Researcher: The target is a GGDEF domain-containing protein from an Elusimicrobiota bacterium, with this sequence: MSIRREWFKRHLEILTQALGTVLGLKGRGEVQASIAALESALEKAFGMNGQLALAFPLEQFLSLALRGEKASPELLDALSRLFTEYAALLESSGRNSEAASARERAAALRAGL

The starting design is a 75-residue minibinder: SSEQQRLFRAVKKAERALGYELDKLQAHLDKVEALGLDDPAAREEKRRLKQKYDRAKDEYDAKFMELKAYVRRNQ

A model of the two together, with the target as the first chain:
Amino acid sequence: MSIRREWFKRHLEILTQALGTVLGLKGRGEVQASIAALESALEKAFGMNGQLALAFPLEQFLSLALRGEKASPELLDALSRLFTEYAALLESSGRNSEAASARERAAALRAGL
Amino acid sequence: SSEQQRLFRAVKKAERALGYELDKLQAHLDKVEALGLDDPAAREEKRRLKQKYDRAKDEYDAKFMELKAYVRRNQ
């Protein structure tokens, strides 16, 4: 397996695991723990927490996150789902401006599928 | 902002250099696998290419850190 394929596989695994963790925590009403899990996953995968990730325009975020590589449909779908959950969690915490940004990002990612 | 764009372009320049070194390293690893190479010359070439890759990665990380710091300051 090439170095680039291993890189993408690992990042997809990080995002998929984070989504599973978040859904479990969300089901128990643990909003802050869910946000922390999402922030940790973004930091681990891309070197950016959620606040920083949203501070970049979408095209810059993708360019930085993927190191200029083309995103697979699977990776784009995982990112879209992650930002969808992030938006819901931010809204639950009263962070509505950030929630709106995350929701817009999820929609833009989905449109790229 | 023009400063954010300058820093973003610096990251992209370092990223292209990193990609170039990664491509060279990958080509050597593919050759080693295809030909079953296990000699000291093949190991030394891997070491040299890994060093070039690691230096390019350090430069990329430094530029990315600069861009992130700028964005954090100017949120």

Modeller: Every structure and binding outcome here is a computational prediction, with no assay behind it.

Researcher: Does K57E leave the binder holding the target better or worse than the starting design?

Modeller: Neither; predicted binding looks about equal. K57, on the binder's second helix, sits near another positive charge, target R67. Glutamate turns that pairing into a salt bridge, which sounds favorable but brings no clear gain. The starting design remains the baseline.

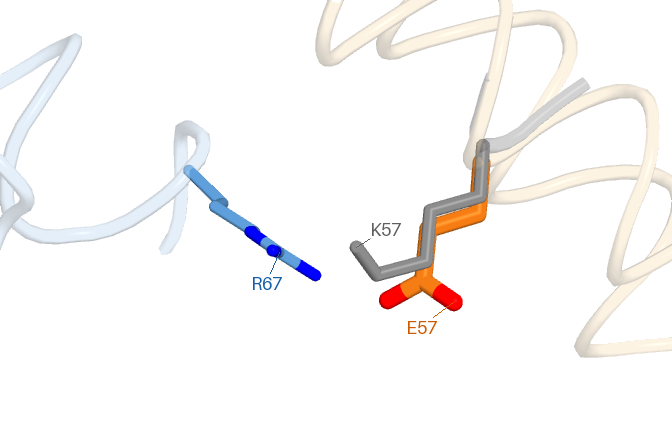
K57E beside target R67, with the old side chain in gray, the new one in orange and the target in blue. The close-ups each come from a single predicted structure, whose polar contacts are dashed; the description keeps to bonds found in a majority of the models.

Researcher: What does Q75N do to the binder's affinity?

Modeller: Nothing meaningful; computed affinity holds steady. Q75, the binder's last residue, rests against target A55, and the shorter asparagine hardly reaches it. That contact seems to contribute little, and the baseline stays as it is.

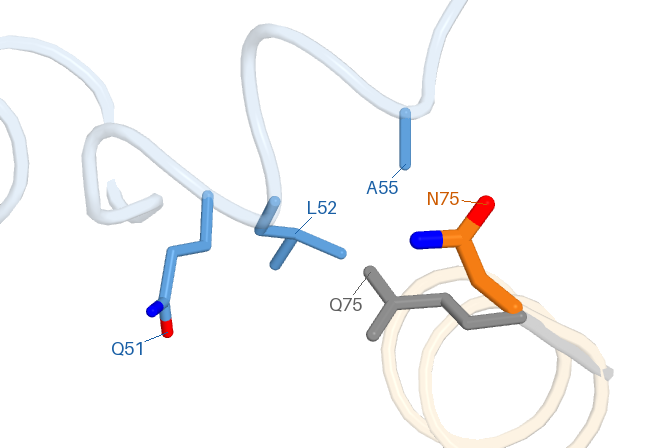
Q75N with target Q51, L52 and A55.

Researcher: Does E15K strengthen or weaken the complex?

Modeller: It weakens the modelled complex. E15, on the binder's first helix, lies against target R67 and hydrogen bonds to the backbone of target G68. Lysine touches both but bonds to the backbone of target S63 instead, while binder K12 loses its bond to S63. The rearranged bonds and a positive charge beside R67 are both plausible costs. E15 stays.

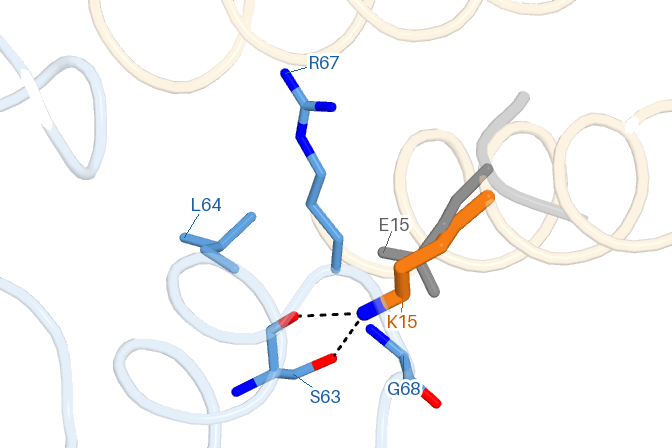
E15K among target S63, L64, R67 and G68.

Researcher: Is binding better or worse than the baseline with R72K?

Modeller: Neither, by the prediction. R72, near the end of the binder's second helix, leans on target L52. Lysine keeps the charge but only grazes the leucine, so this contact appears dispensable. The mutation is not carried forward.

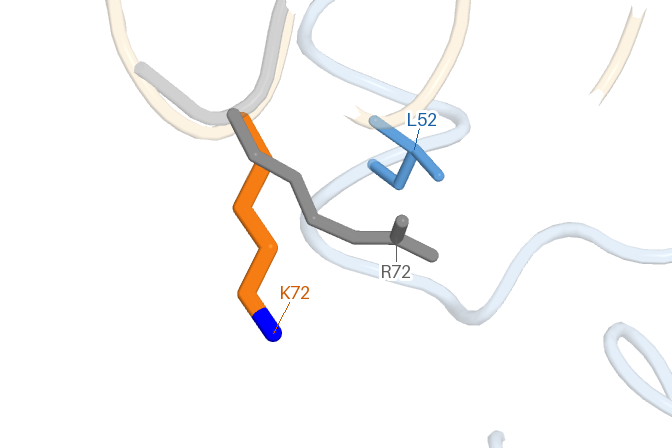
R72K next to target L52.

Researcher: What do V71S and Q75N together do to affinity?

Modeller: They lower the predicted affinity. Binder V71, on the second helix, fits against target L52 and F56, whereas the small, polar serine retains only F56. Position 75 touches target A55 before and after. Since Q75N alone is about neutral, the likely cause is lost hydrophobic packing at 71. Neither mutation is kept.

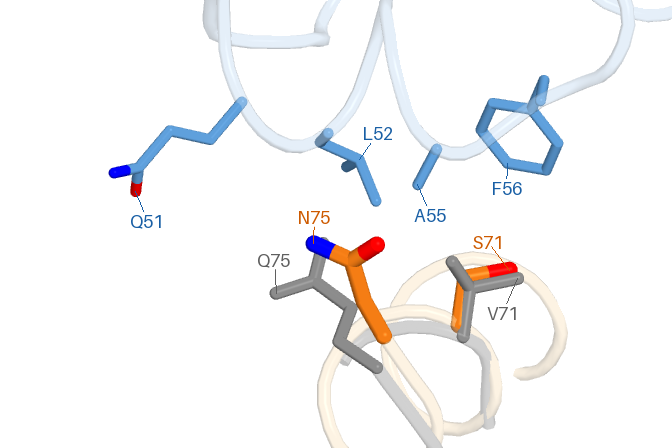
V71S and Q75N with target Q51, L52, A55 and F56.

Researcher: Does Y60W make the complex stronger or weaker?

Modeller: It does neither in the model. Y60, on the binder's second helix, only brushes target L64 and R67. The larger tryptophan ring settles against R67, but the added contact yields no evident benefit, so the baseline keeps tyrosine.

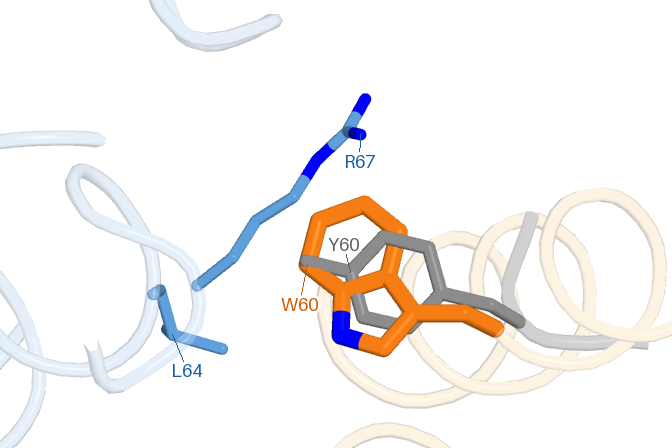
Y60W near target L64 and R67.

Researcher: Tell me whether a variant with L18F and G19N binds better or worse.

Modeller: Better, as predicted, and it becomes the baseline. Both positions are on the binder's first helix. G19 has no side chain and scarcely meets target R4. N19 lies against R4, hydrogen bonds to it through its own backbone, and also bonds to the backbone of target R67. Position 18 makes only glancing contact with R67 either way, and binder K57 is no longer close to that arginine. The new bonds point toward N19, but the mutations arrive together, so neither can take the credit alone.

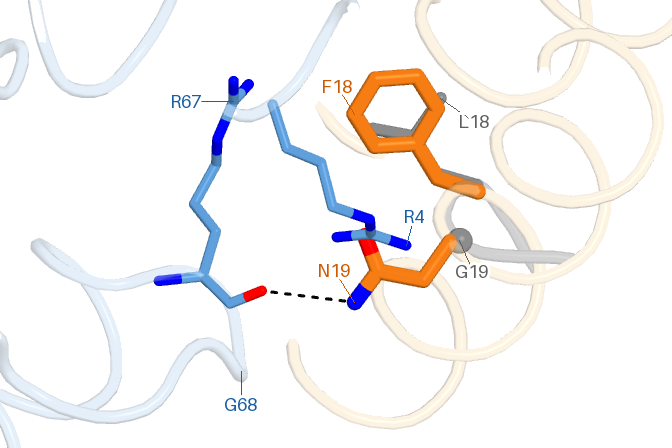
G19N and L18F with target R4, R67 and G68.

Researcher: How does affinity respond to Q5D with Q75R?

Modeller: It is expected to hold steady. Position 5, early in the binder's first helix, barely reaches target Q60 as either residue. In this baseline, binder Q75 hydrogen bonds to the backbone of target Q51. Arginine gives up that bond but stays against target A55, which binder V71 now touches too. These shifts may be minor or may cancel, and the baseline is unchanged.

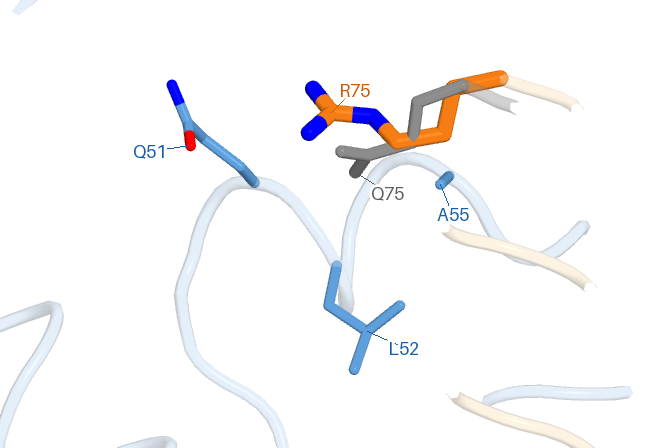
Q75R with target Q51, L52 and A55.

Researcher: Does V11T strengthen or weaken the complex?

Modeller: Neither; its computed strength is about the same. V11, on the binder's first helix, sits against target L64. Threonine is similar in shape but trades a methyl for a hydroxyl, and the contact becomes faint. The position seems to tolerate that much polarity, though valine stays.

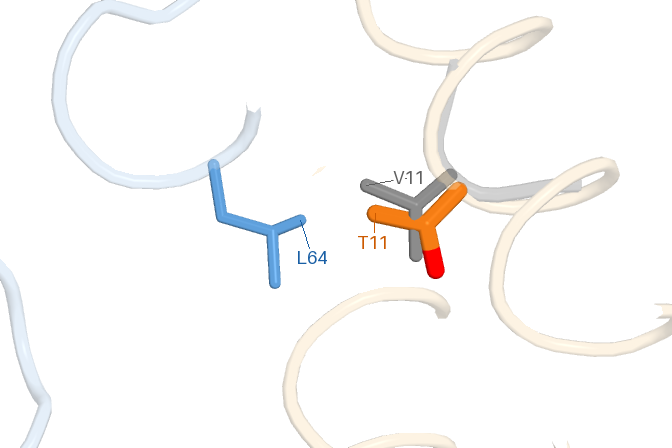
V11T beside target L64.

Researcher: Does F18W leave binding better or worse?

Modeller: Predicted binding looks about equal. Binder F18 only skims target R67 in this baseline, while tryptophan makes fuller contact. A broad aromatic face often suits arginine, yet, as at binder position 60, more contact with R67 brings no clear advantage. F18 is retained.

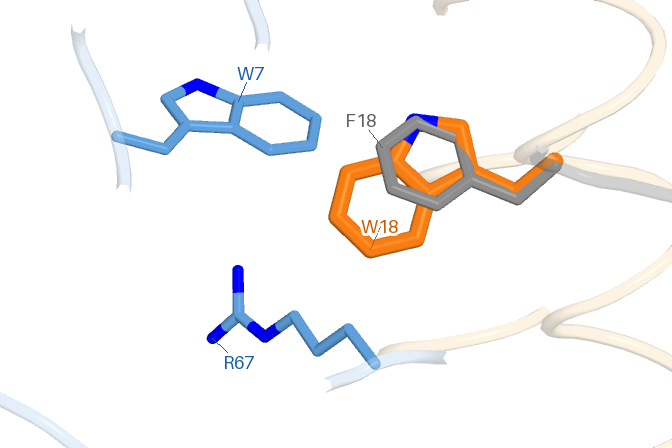
F18W with target W7 and R67.

Researcher: What does L22V do to affinity?

Modeller: It raises the predicted affinity, and this variant is the new baseline. L22, on the binder's first helix, touches target I3 and R4, while valine touches only I3. A shorter side chain might leave R4 more room beside binder N19 and D23, but that is conjecture; the contacts alone don't explain the gain.

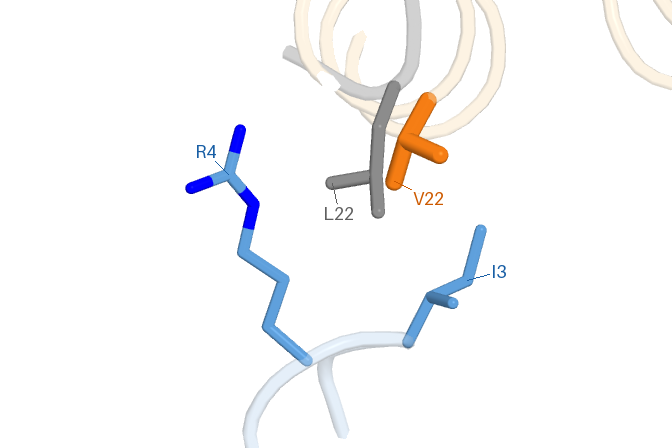
L22V beside target I3 and R4.

Researcher: Do Q4Y and E15I together strengthen or weaken the complex?

Modeller: They weaken it in the prediction. Near the start of the binder's first helix, Y4 preserves glutamine's hydrogen bond to target Q60 and adds packing against target F56 and Q60. Binder I15 still meets target R67, but its side chain cannot bond to target G68.

Elsewhere, binder L29 gains contact with target I3, and binder Y60 bonds to the backbone of target L64. Target S63, however, loses its contact with binder F8 and its hydrogen bonds to binder K12. The losses apparently outweigh the gains, though this variant cannot separate the two mutations. Both are dropped.

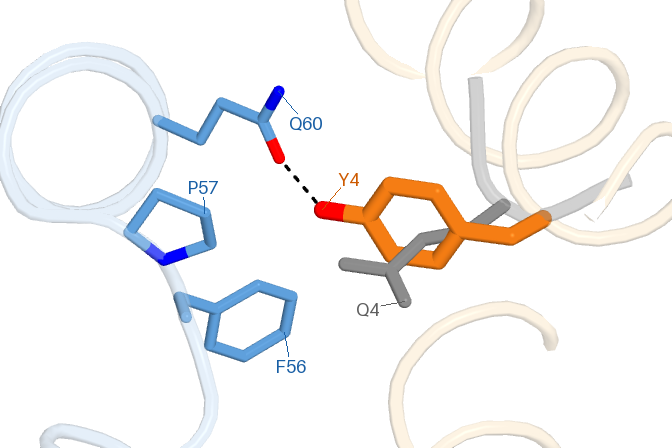
Q4Y with target F56, P57 and Q60.

Researcher: Is binding better or worse with E15I alone?

Modeller: Worse, according to the model, so glutamate stays. Isoleucine again keeps the contact with target R67 and loses the bond to target G68. Binder K12 loses its bonds to target S63, and binder F64 parts from target M48. E15I is therefore unfavorable even without Q4Y. Lysine and isoleucine both disrupt the bonds from position 15 to G68 and from K12 to S63, which suggests that this network matters more than simply covering R67.

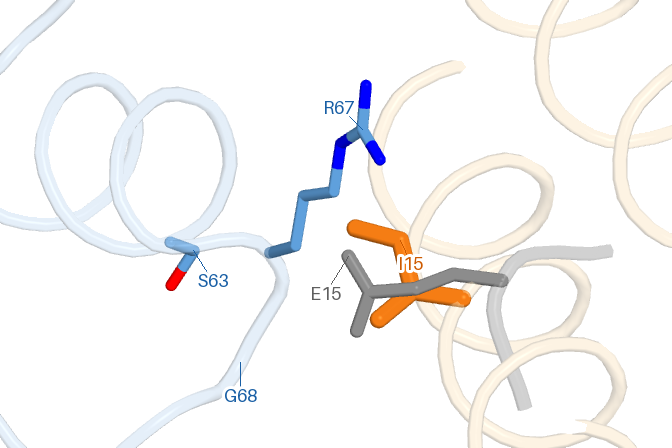
E15I with target S63, R67 and G68.

Researcher: What happens to affinity with F8Y and F64L?

Modeller: Predicted affinity falls sharply. Binder F8, on the first helix, lies against target Q60, S63 and L64. Tyrosine keeps Q60 and L64 but hydrogen bonds to S63 instead of packing against it. On the second helix, binder F64 spans target M48 and L64, and the smaller leucine loses M48 and hardly reaches L64. The bonds from binder K12 and E15 to the target backbone also disappear.

I infer that the two phenylalanines help seat both helices around target L64, but the damage could come from either mutation or both. The baseline keeps both phenylalanines.

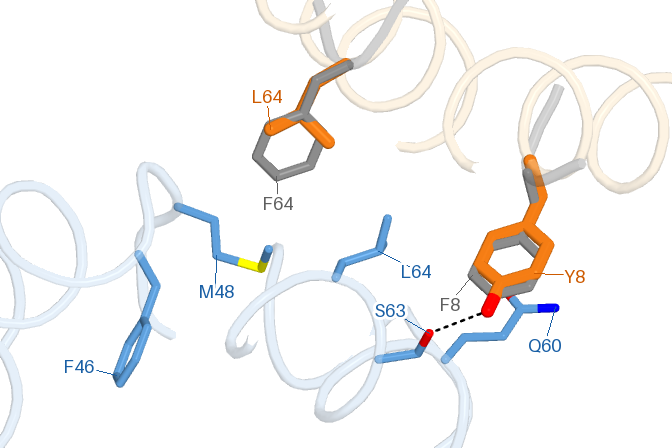
F8Y and F64L among target F46, M48, Q60, S63 and L64.

Researcher: Does F18Y strengthen or weaken the complex?

Modeller: It weakens the computed complex and is not kept. In the current baseline, binder F18 rests on target R67. Tyrosine maintains that contact and adds a hydrogen bond, but binder N19 loses its packing against target R4. Size alone is an unlikely explanation, since tryptophan is tolerated in the previous baseline. Accommodating the hydroxyl may instead disturb the neighboring contact.

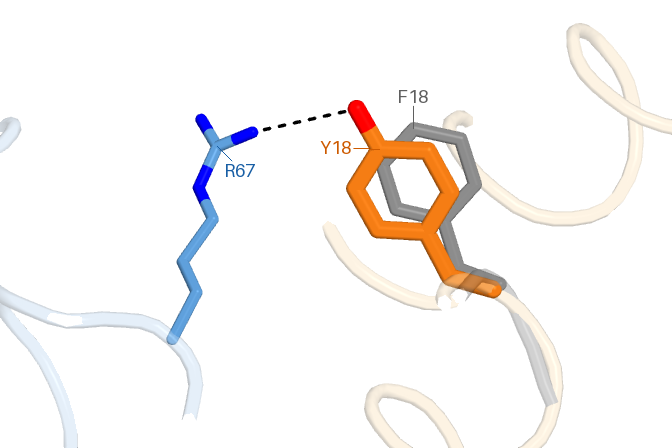
F18Y beside target R67.

Researcher: Tell me whether K57E, made on the current baseline, leaves binding better or worse.

Modeller: Predicted binding is worse, so K57 stays. Neither lysine nor glutamate now holds a steady contact with the target, so the salt bridge seen with this mutation in the starting design is absent. Binder F8 also loses contact with target S63, though nothing local explains why. A mutation that is neutral in one background can be costly in another.

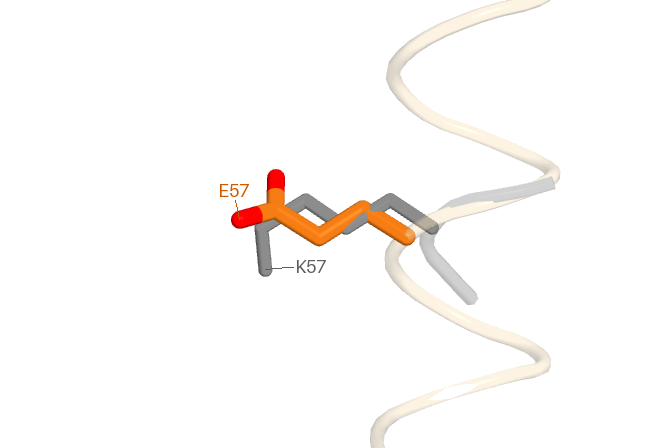
K57E, with no target residue close enough to be drawn.

Researcher: Which design comes out best overall?

Modeller: The one carrying L18F, G19N and L22V. It is predicted to bind better than the start, and its interface is modelled with confidence. Its sequence is: SSEQQRLFRAVKKAERAFNYEVDKLQAHLDKVEALGLDDPAAREEKRRLKQKYDRAKDEYDAKFMELKAYVRRNQ

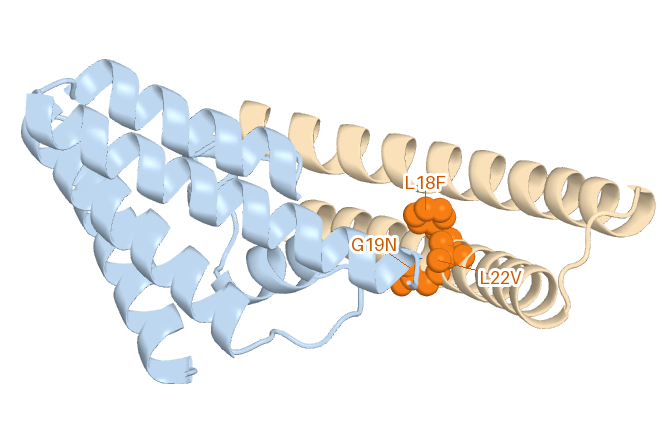
The whole final complex, with the target in pale blue, the binder in pale orange and the side chains changed by L18F, G19N and L22V as orange spheres.

Researcher: What does this target want from a binder?

Modeller: The predictions favor hydrophobic side chains over target M48, L52, F56 and L64, supplied mainly by binder F8, F64, L67 and V71, although L67 is never varied. Beside that patch, they favor glutamate at binder position 15, bonding to the backbone of target G68, with binder K12 bonding to target S63.

Toward target R4 and R67, they favor the binder pair F18 and N19, an aromatic ring beside a small hydrogen-bonding side chain. Against target I3, they prefer valine to leucine at binder position 22. Binder D23 forms a salt bridge with target R4, and binder L25 and Q26 also meet I3, though no variant tests these three.

The predictions argue against lysine or isoleucine at binder position 15, tyrosine at 18, glutamate at 57 in the final background, probably serine at 71, and especially F8Y combined with F64L. Binder positions 5, 11, 60, 72 and 75 tolerate the substitutions tried without improving. An extra contact with target R67 is not enough by itself: the predictions favor designs that keep the hydrophobic patch covered and the hydrogen bonds to the target's backbone intact.